# Designing a minibinder against a DUF3828 domain

How does a small helical protein hold on to a surface where charged and oily groups lie side by side? Covering the oily groups is favorable, but polar groups stripped of water need new partners. That was the problem posed by the strands and loops of our target, a DUF3828 domain-containing protein from the Telluria group.

The target sequence: MKRAIPTIVLLSALAANAATQIDSAGELSKPNACTASNKAALRAQLSKSPAADEVWRLTELLLCGARTPANSAYLRSHMPAKITVSNSDTGSEDQTSTVKVDAQLIDTLLGAGEARDAELRDEGNDIVLQYWPNEACVNGRTLRYTKGKWRIVAISDACD

The starting binder, 89 residues long: MRKKITLEKFAKGTSPLGKILIKKGVVTKEDFKEAMKYTVEVLPRASAKIKFLYLAFYLRKASPKVSKYLEDEKLVKKVIENIEKAYNE

In silico complex, binder last:
């Protein structure tokens, strides 16, 4: 993980060249979690998870998924009728509620490729995707594996 | 509109965390400097809280042992406040 991000020590796709490097001149210092190499690194972290292709598909849609009917249907089919939503504004107190999953919510969950960076944390039966969609927010998405299926069960946004 | 923070100001704000992690051998001085540099490059105008969360993520990639030190709520609060002060100077 550590060496993949700085990439200076890698001779392959993550090395010092424009195709492999976070050179400020090449991408104008605009990191993108949805490049092929960054997606491959995230997918590799999920390779030992149960139903690894399923959890990767969900992760990819949450970070990079375009707003299409097929992508929306896939997310919808992996969510309960209601989910936990946490929000915090500047000032740090989280506000937690339970909201109904509808088409508007699904559209906001499809990431459309704007994330600057992303982290996956293994928390037992849960995988927490944390990502920075812009400079104002950090977003969390909790995926839970139960009864042979992954579901999106919680959303957290901490925005300025 | 929030202005970009310089690496120098960010280093001043994060110094309490850096000193502890380096003294305890959890991360190297070079790893901490890289984490700060990347945070400033990725999120130059983000608030202190958002920058801290990203810095923490980068440091955990360098060493999982970092997580133990981030459980110290007093230290975390002090670092975020220091970044806020440095940002406003």
């Amino acid at each position: 993980m550590k060496r993949a991000i700085p990439t200076i020590v890698l001779l392959s796709a993550l090395a010092a060249n424009a195709a492999t490097q976070i050179d400020s001149a090449g991408e104008l210092s605009k990191p993108n979690a949805c490049t092929a190499s960054n997606k491959a690194a995230l997918r590799a972290q999920l390779s030992k998870s149960p139903a690894a292709d399923e959890v990767w598909r969900l992760t990819e849609l949450l970070l990079c998924g375009a707003r299409t009917p097929a992508n929306s249907a896939y997310l919808r089919s992996h969510m309960p009728a209601k989910i936990t939503v946490s929000n915090s504004d500047t000032g740090s107190e989280d506000q937690t509620s339970t909201v109904k999953v509808d088409a508007q919510l699904i559209d906001t969950l499809l990431g459309a490729g704007e994330a600057r960076d992303a982290e996956l944390r293994d928390e037992g039966n849960d995988i927490v995707l944390q990502y920075w969609p812009n400079e104002a927010c950090v977003n969390g998405r909790t995926l839970r594996y139960t009864k042979g299926k992954w579901r999106i069960v919680a959303i957290s946004d901490a925005c300025d | 509109m929030r202005k970009k923070i310089t690496l120098e100001k960010f280093a001043k704000g994060t110094s309490p965390l850096g000193k502890i992690l380096i003294k305890k051998g959890v991360v190297t001085k070079e790893d901490f400097k890289e984490a700060m540099k990347y945070t400033v490059e990725v999120l130059p105008r983000a608030s202190a809280k958002i920058k801290f969360l990203y810095l923490a993520f980068y440091l955990r990639k360098a060493s999982p042992k970092v997580s133990k030190y981030l459980e110290d709520e007093k230290l975390v609060k002090k670092v975020i406040e220091n970044i806020e002060k440095a940002y406003n100077e």

Every structure and every effect we will discuss came from computer prediction, and none was measured. In each round, a variant was compared with the best design so far, which we will call the template. Mutations always refer to the binder.

## Round 1: A46S/L53S

We began with two serines, replacing A46 in a loop and L53 in helix 3. The starting binder had no reliable placement, so neither old residue had contacts we could assign.

Once A46S/L53S was made, the predicted interaction was greatly strengthened, and this became the template. S46 hydrogen-bonded to the backbone of target E135, and S53 to target W132. Small hydroxyl groups plausibly supplied anchors that hydrocarbons could not, though we cannot divide the credit.

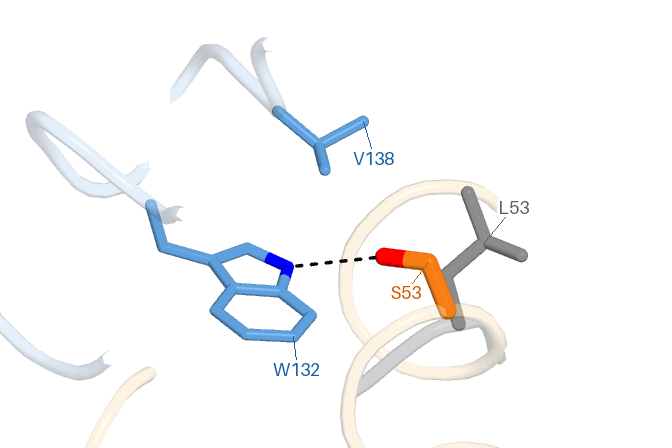
L53S beside target W132 and V138, with the old side chain gray, the new one orange and target residues blue. Only one of the repeated predictions is pictured each time, with dashes for its possible hydrogen bonds; the text goes by what most predictions agree on, which may be fewer bonds.

## Round 2: R45Y/S47N/S53M

In the loop, R45 made a backbone hydrogen bond to target E135 and S47 bonded to target D160, while S53 held target W132.

With R45Y/S47N/S53M, the binder was predicted to grip far worse. It had no dependable position on the target. Methionine cannot reproduce serine's hydroxyl bond, which offers one possible explanation.

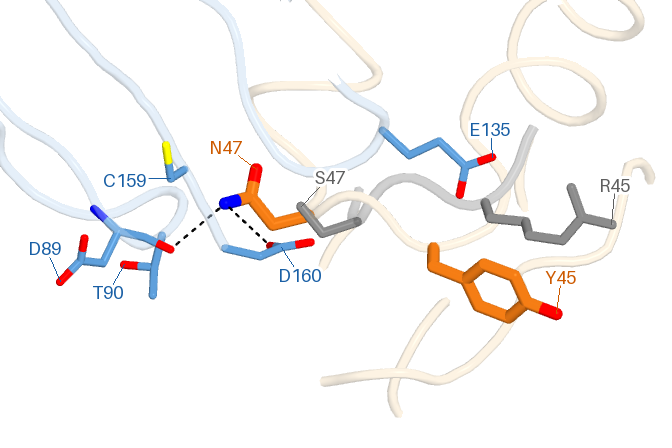
S47N and R45Y with target D89, T90, E135 and D160.

## Round 3: V42I/R45I/R60H

V42, in helix 2, rested on target P31 and made a backbone hydrogen bond to target R116. R45 bonded to target E135, and R60, in helix 3, formed a salt bridge with target E119 near the like-charged R121.

Here V42I/R45I/R60H sharply lowered predicted binding, and no trustworthy complex emerged. Histidine, shorter and mostly neutral, may have failed to replace the salt bridge.

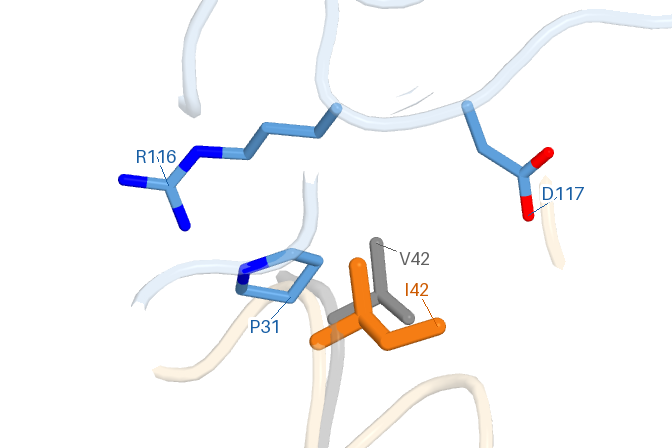
V42I overlaid on the template's pose, near target P31, R116 and D117.

## Round 4: Y38F/Y54D

Y38, in helix 2, only grazed target A4. Y54, in helix 3, lay against target D117 and W132 and hydrogen-bonded to the aspartate.

Y38F/Y54D probably impaired binding severely, according to the prediction, which gave no clear placement. I suspect Y54D, since it removed a ring and put a negative charge where it would face target D117.

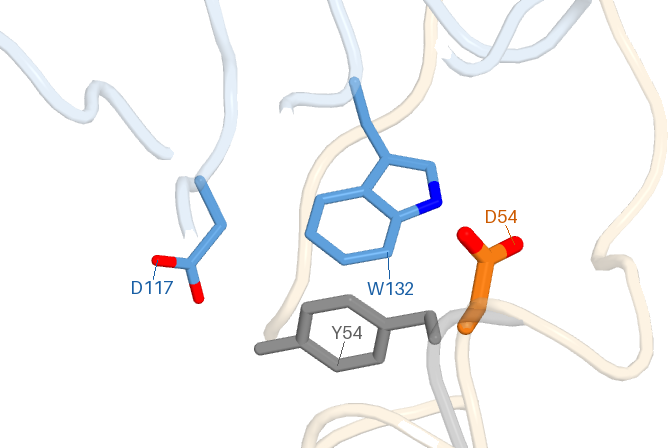
Y54D overlaid on the template's pose, beside target D117 and W132.

## Round 5: V42I/S53A

Next, the valine touching target P31 gained a carbon, and the serine bonded to target W132 gave up its hydroxyl.

Once V42I/S53A was made, the modelled interaction was badly undermined. The binder shifted, and I42 kept valine's contacts, while A53 merely brushed target Q130 and W132. The missing hydrogen bond seemed the likelier cause.

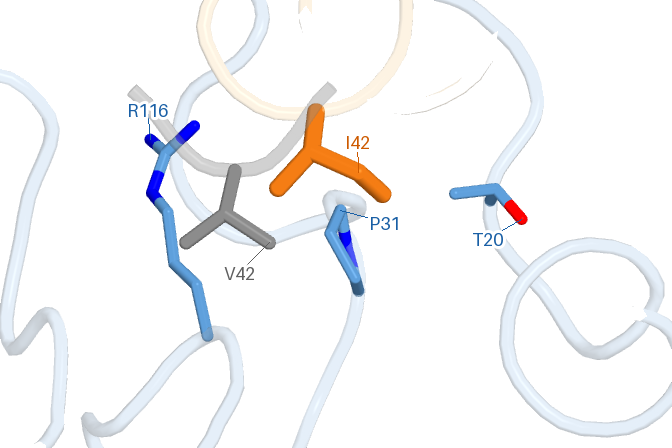
V42I with target T20, P31 and R116.

## Round 6: L43R/S46T/K49P

Loop residue L43 lay against target W132 and E135, and S46 bonded to that glutamate's backbone. K49, in helix 3, reached the backbone of target S88.

With L43R/S46T/K49P, the expected grip was far worse, and the binder's position became uncertain. Added charge at 43, branching at 46 or a proline straining the helix could each have contributed.

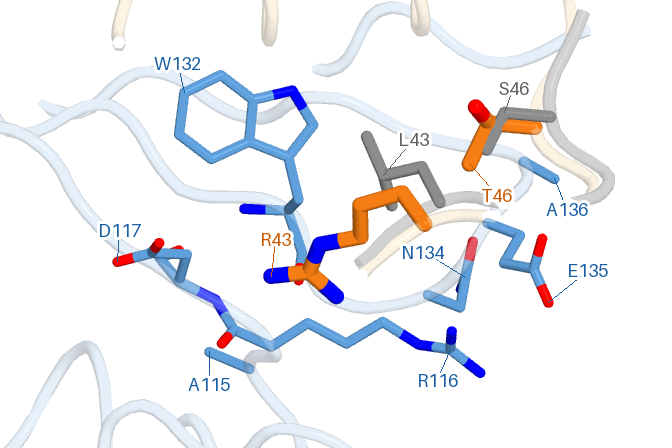
L43R and S46T overlaid on the template's pose, near target R116, W132 and E135.

## Round 7: V42M/S47E

Both side chains grew longer in this round, at V42 against target P31 and at S47, the partner of target D160.

Here V42M/S47E lowered computed binding steeply, leaving no reliable contacts to inspect. Repulsion between the new glutamate and target D160 was a reasonable guess, although methionine might also have fitted poorly.

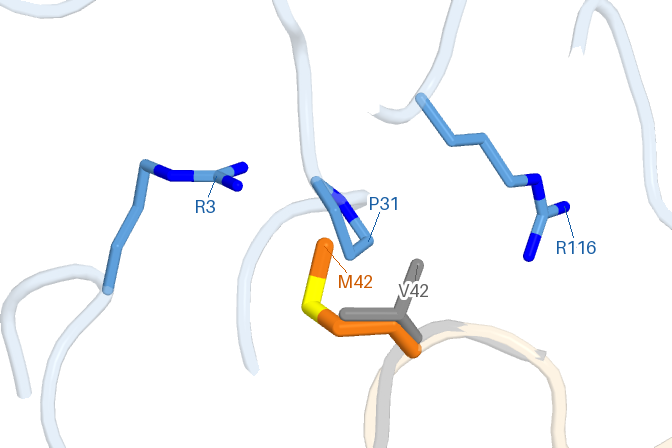
V42M overlaid on the template's pose, with target R3, P31 and R116.

## Round 8: E41L/V42A

In helix 2, E41 scarcely reached target L28, while V42 engaged target P31 and R116.

E41L/V42A probably improved binding, by the prediction, and became the template. The binder repositioned, with L41 against target I22 and A42 against target L28. Leucine likely suited these oily neighbors better than glutamate, but its effect was not separated from alanine's.

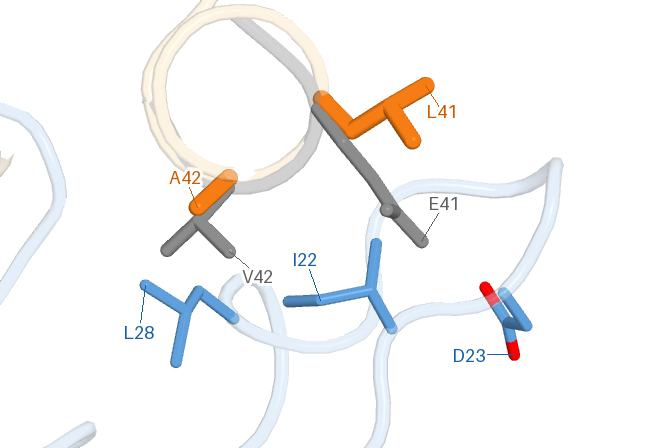
E41L and V42A near target I22, D23 and L28, with the old binder overlaid on the new pose.

## Round 9: A42L/L43Y/S53R

In this template, A42 touched target L28 and L43 touched target E135. S53 bonded to target W132 and sat against target V138.

Once A42L/L43Y/S53R was made, the predicted interaction was greatly weakened. L42 reached target P31 and R116, and Y43 hydrogen-bonded to target R116 and D117. But R53 lacked serine's bond, and the displaced binder also lost those from R45 to target E135 and Y54 to target D117. Three bulkier residues apparently gained contacts at the expense of more useful ones.

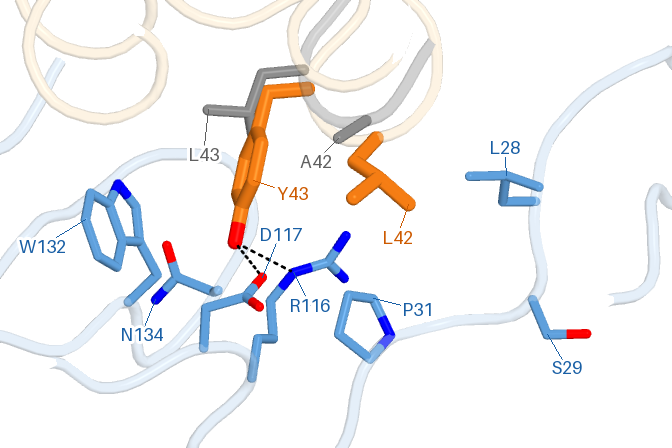
A42L and L43Y among target L28, P31, R116, D117 and W132.

## Round 10: I50S/R60I

On helix 3, I50 covered target A136, C137, V138 and A158, while R60 paired with target E119 and leaned on target R121.

With I50S/R60I, the modelled grip was far worse, with no convincing binding arrangement. Giving up a hydrophobic anchor and a salt bridge together was the likely reason.

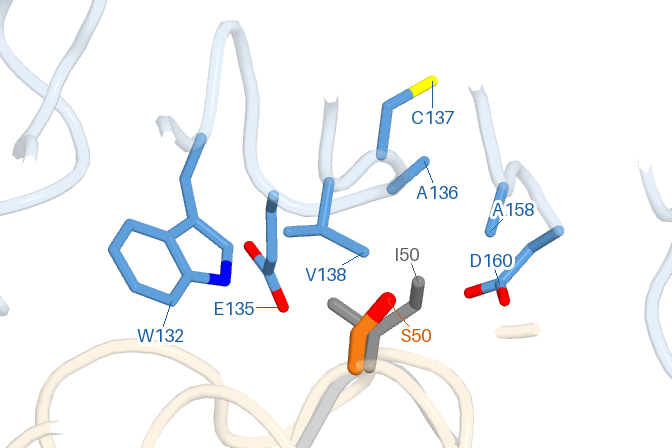
I50S overlaid on the template's pose, facing target A136, C137, V138 and A158.

## Round 11: Y38K/A42V/Y58Q

Y38 now rested on target I22 and A42 on target L28. Y58, in helix 3, had no consistent partner.

Here Y38K/A42V/Y58Q raised predicted binding, and all three were carried forward. The binder moved, and valine recovered its contacts with target P31 and R116. L43 regained target W132, and S46 its bond to the target E135 backbone, though S47 lost a backbone bond to target D160. K38 made no lasting contact and Q58 only skimmed target D117, so valine may have reseated the loop, but it was not tested alone.

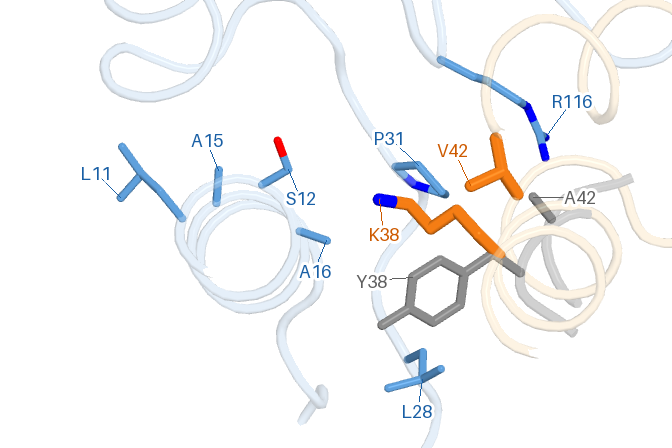
A42V and Y38K with target residues including A15, L28, P31 and R116.

## Round 12: V42T/S53A

One hydroxyl was added at V42, beside target P31 and R116, and another removed from S53, the partner of target W132.

V42T/S53A probably impaired binding, the calculation indicated. T42 preserved valine's contacts, whereas A53 made only glancing contact with target Q130 and W132. As in round 5, the evidence pointed toward serine's lost hydrogen bond.

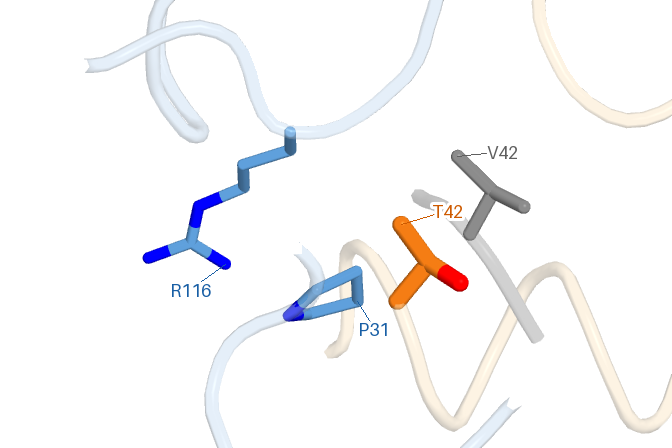
V42T beside target P31 and R116.

## Round 13: L41P/R45N

L41 now lay on target L28. R45 held target E135 through packing, a backbone hydrogen bond and a salt bridge.

Once L41P/R45N was made, the computed interaction was severely undermined. N45 still hydrogen-bonded to target E135 but offered no charge. The binder shifted, P41 had no steady partner, and V42 lost its bond to target R116. Proline may have distorted helix 2, compounding the loss of the salt bridge.

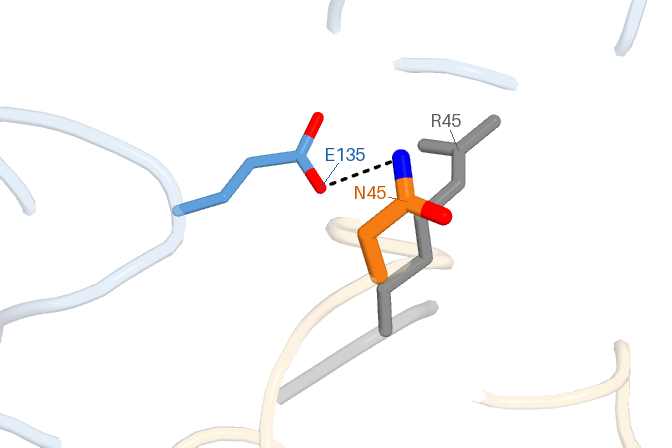
R45N beside target E135.

## Round 14: K38E/S47T/I50L

K38 had no regular contact, S47 bonded to target D160, and I50 covered target A136, C137 and V138.

With K38E/S47T/I50L, the binder was expected to grip far worse. E38 grazed target A19 and T20, T47 added contacts with target D160, and L50 kept isoleucine's partners. Yet the binder moved, separating L43 from target W132 and breaking R45's salt bridge and an S46 hydrogen bond to target E135. Small changes in shape perhaps misaligned the loop, though the charge reversal could also have mattered.

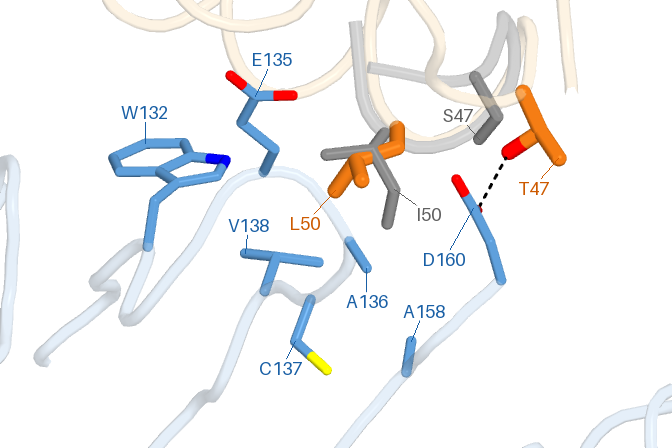
I50L and S47T with target A136, C137, V138 and D160.

## Round 15: L41Q/Y54D

L41 sat against target L28, and Y54 spanned target D117 and W132.

Here L41Q/Y54D greatly lowered predicted binding, and the binder could not be placed reliably. As in round 4, an aspartate facing target D117 was suspect, and glutamine may also have weakened the oily contact at 41.

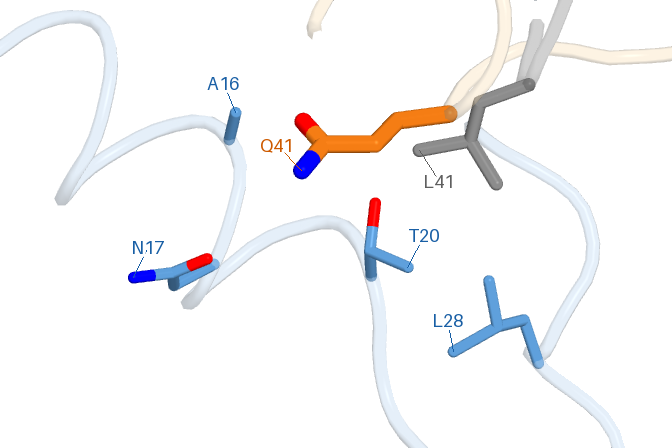
L41Q overlaid on the template's pose, near target A16, N17, T20 and L28.

## What this target asks of a binder

The best design came from round 11 and differed from the start by Y38K/E41L/A46S/L53S/Y58Q. It was predicted to bind far better than the starting binder, with a confidently modelled interface.

Its sequence: MRKKITLEKFAKGTSPLGKILIKKGVVTKEDFKEAMKKTVLVLPRSSAKIKFSYLAFQLRKASPKVSKYLEDEKLVKKVIENIEKAYNE

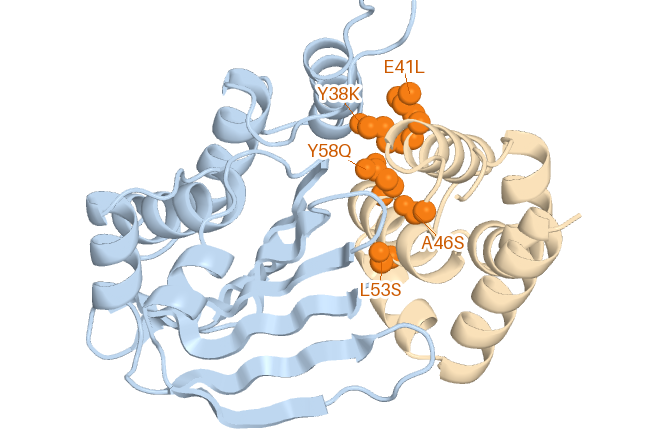
The whole final complex, with the target pale blue, the binder pale orange and side chains that differ from the start as orange spheres.

The predictions favored hydrophobic residues on the target's nonpolar surfaces: binder L41 on target L28, V42 on target P31, L43 on target W132, and I50 across target A136 to V138. Binder Y54 and F57 laid aromatic rings against target D117 and W132, although F57 was never varied.

Among these, the favored polar residues were small, with serines at binder positions 46, 47 and 53 bonding to target E135, D160 and W132, respectively. Binder K4, R45 and R60 supplied positive charges for target E27, E135 and E119, and binder K49 hydrogen-bonded to target S88.

Because mutations always came in groups, each individual preference remains an inference. With that caution, the predictions argued against acids facing the target's aspartates, prolines in the contacting helices, extra bulk in the binder's loop from 43 to 47, and giving up the small hydroxyl at 53.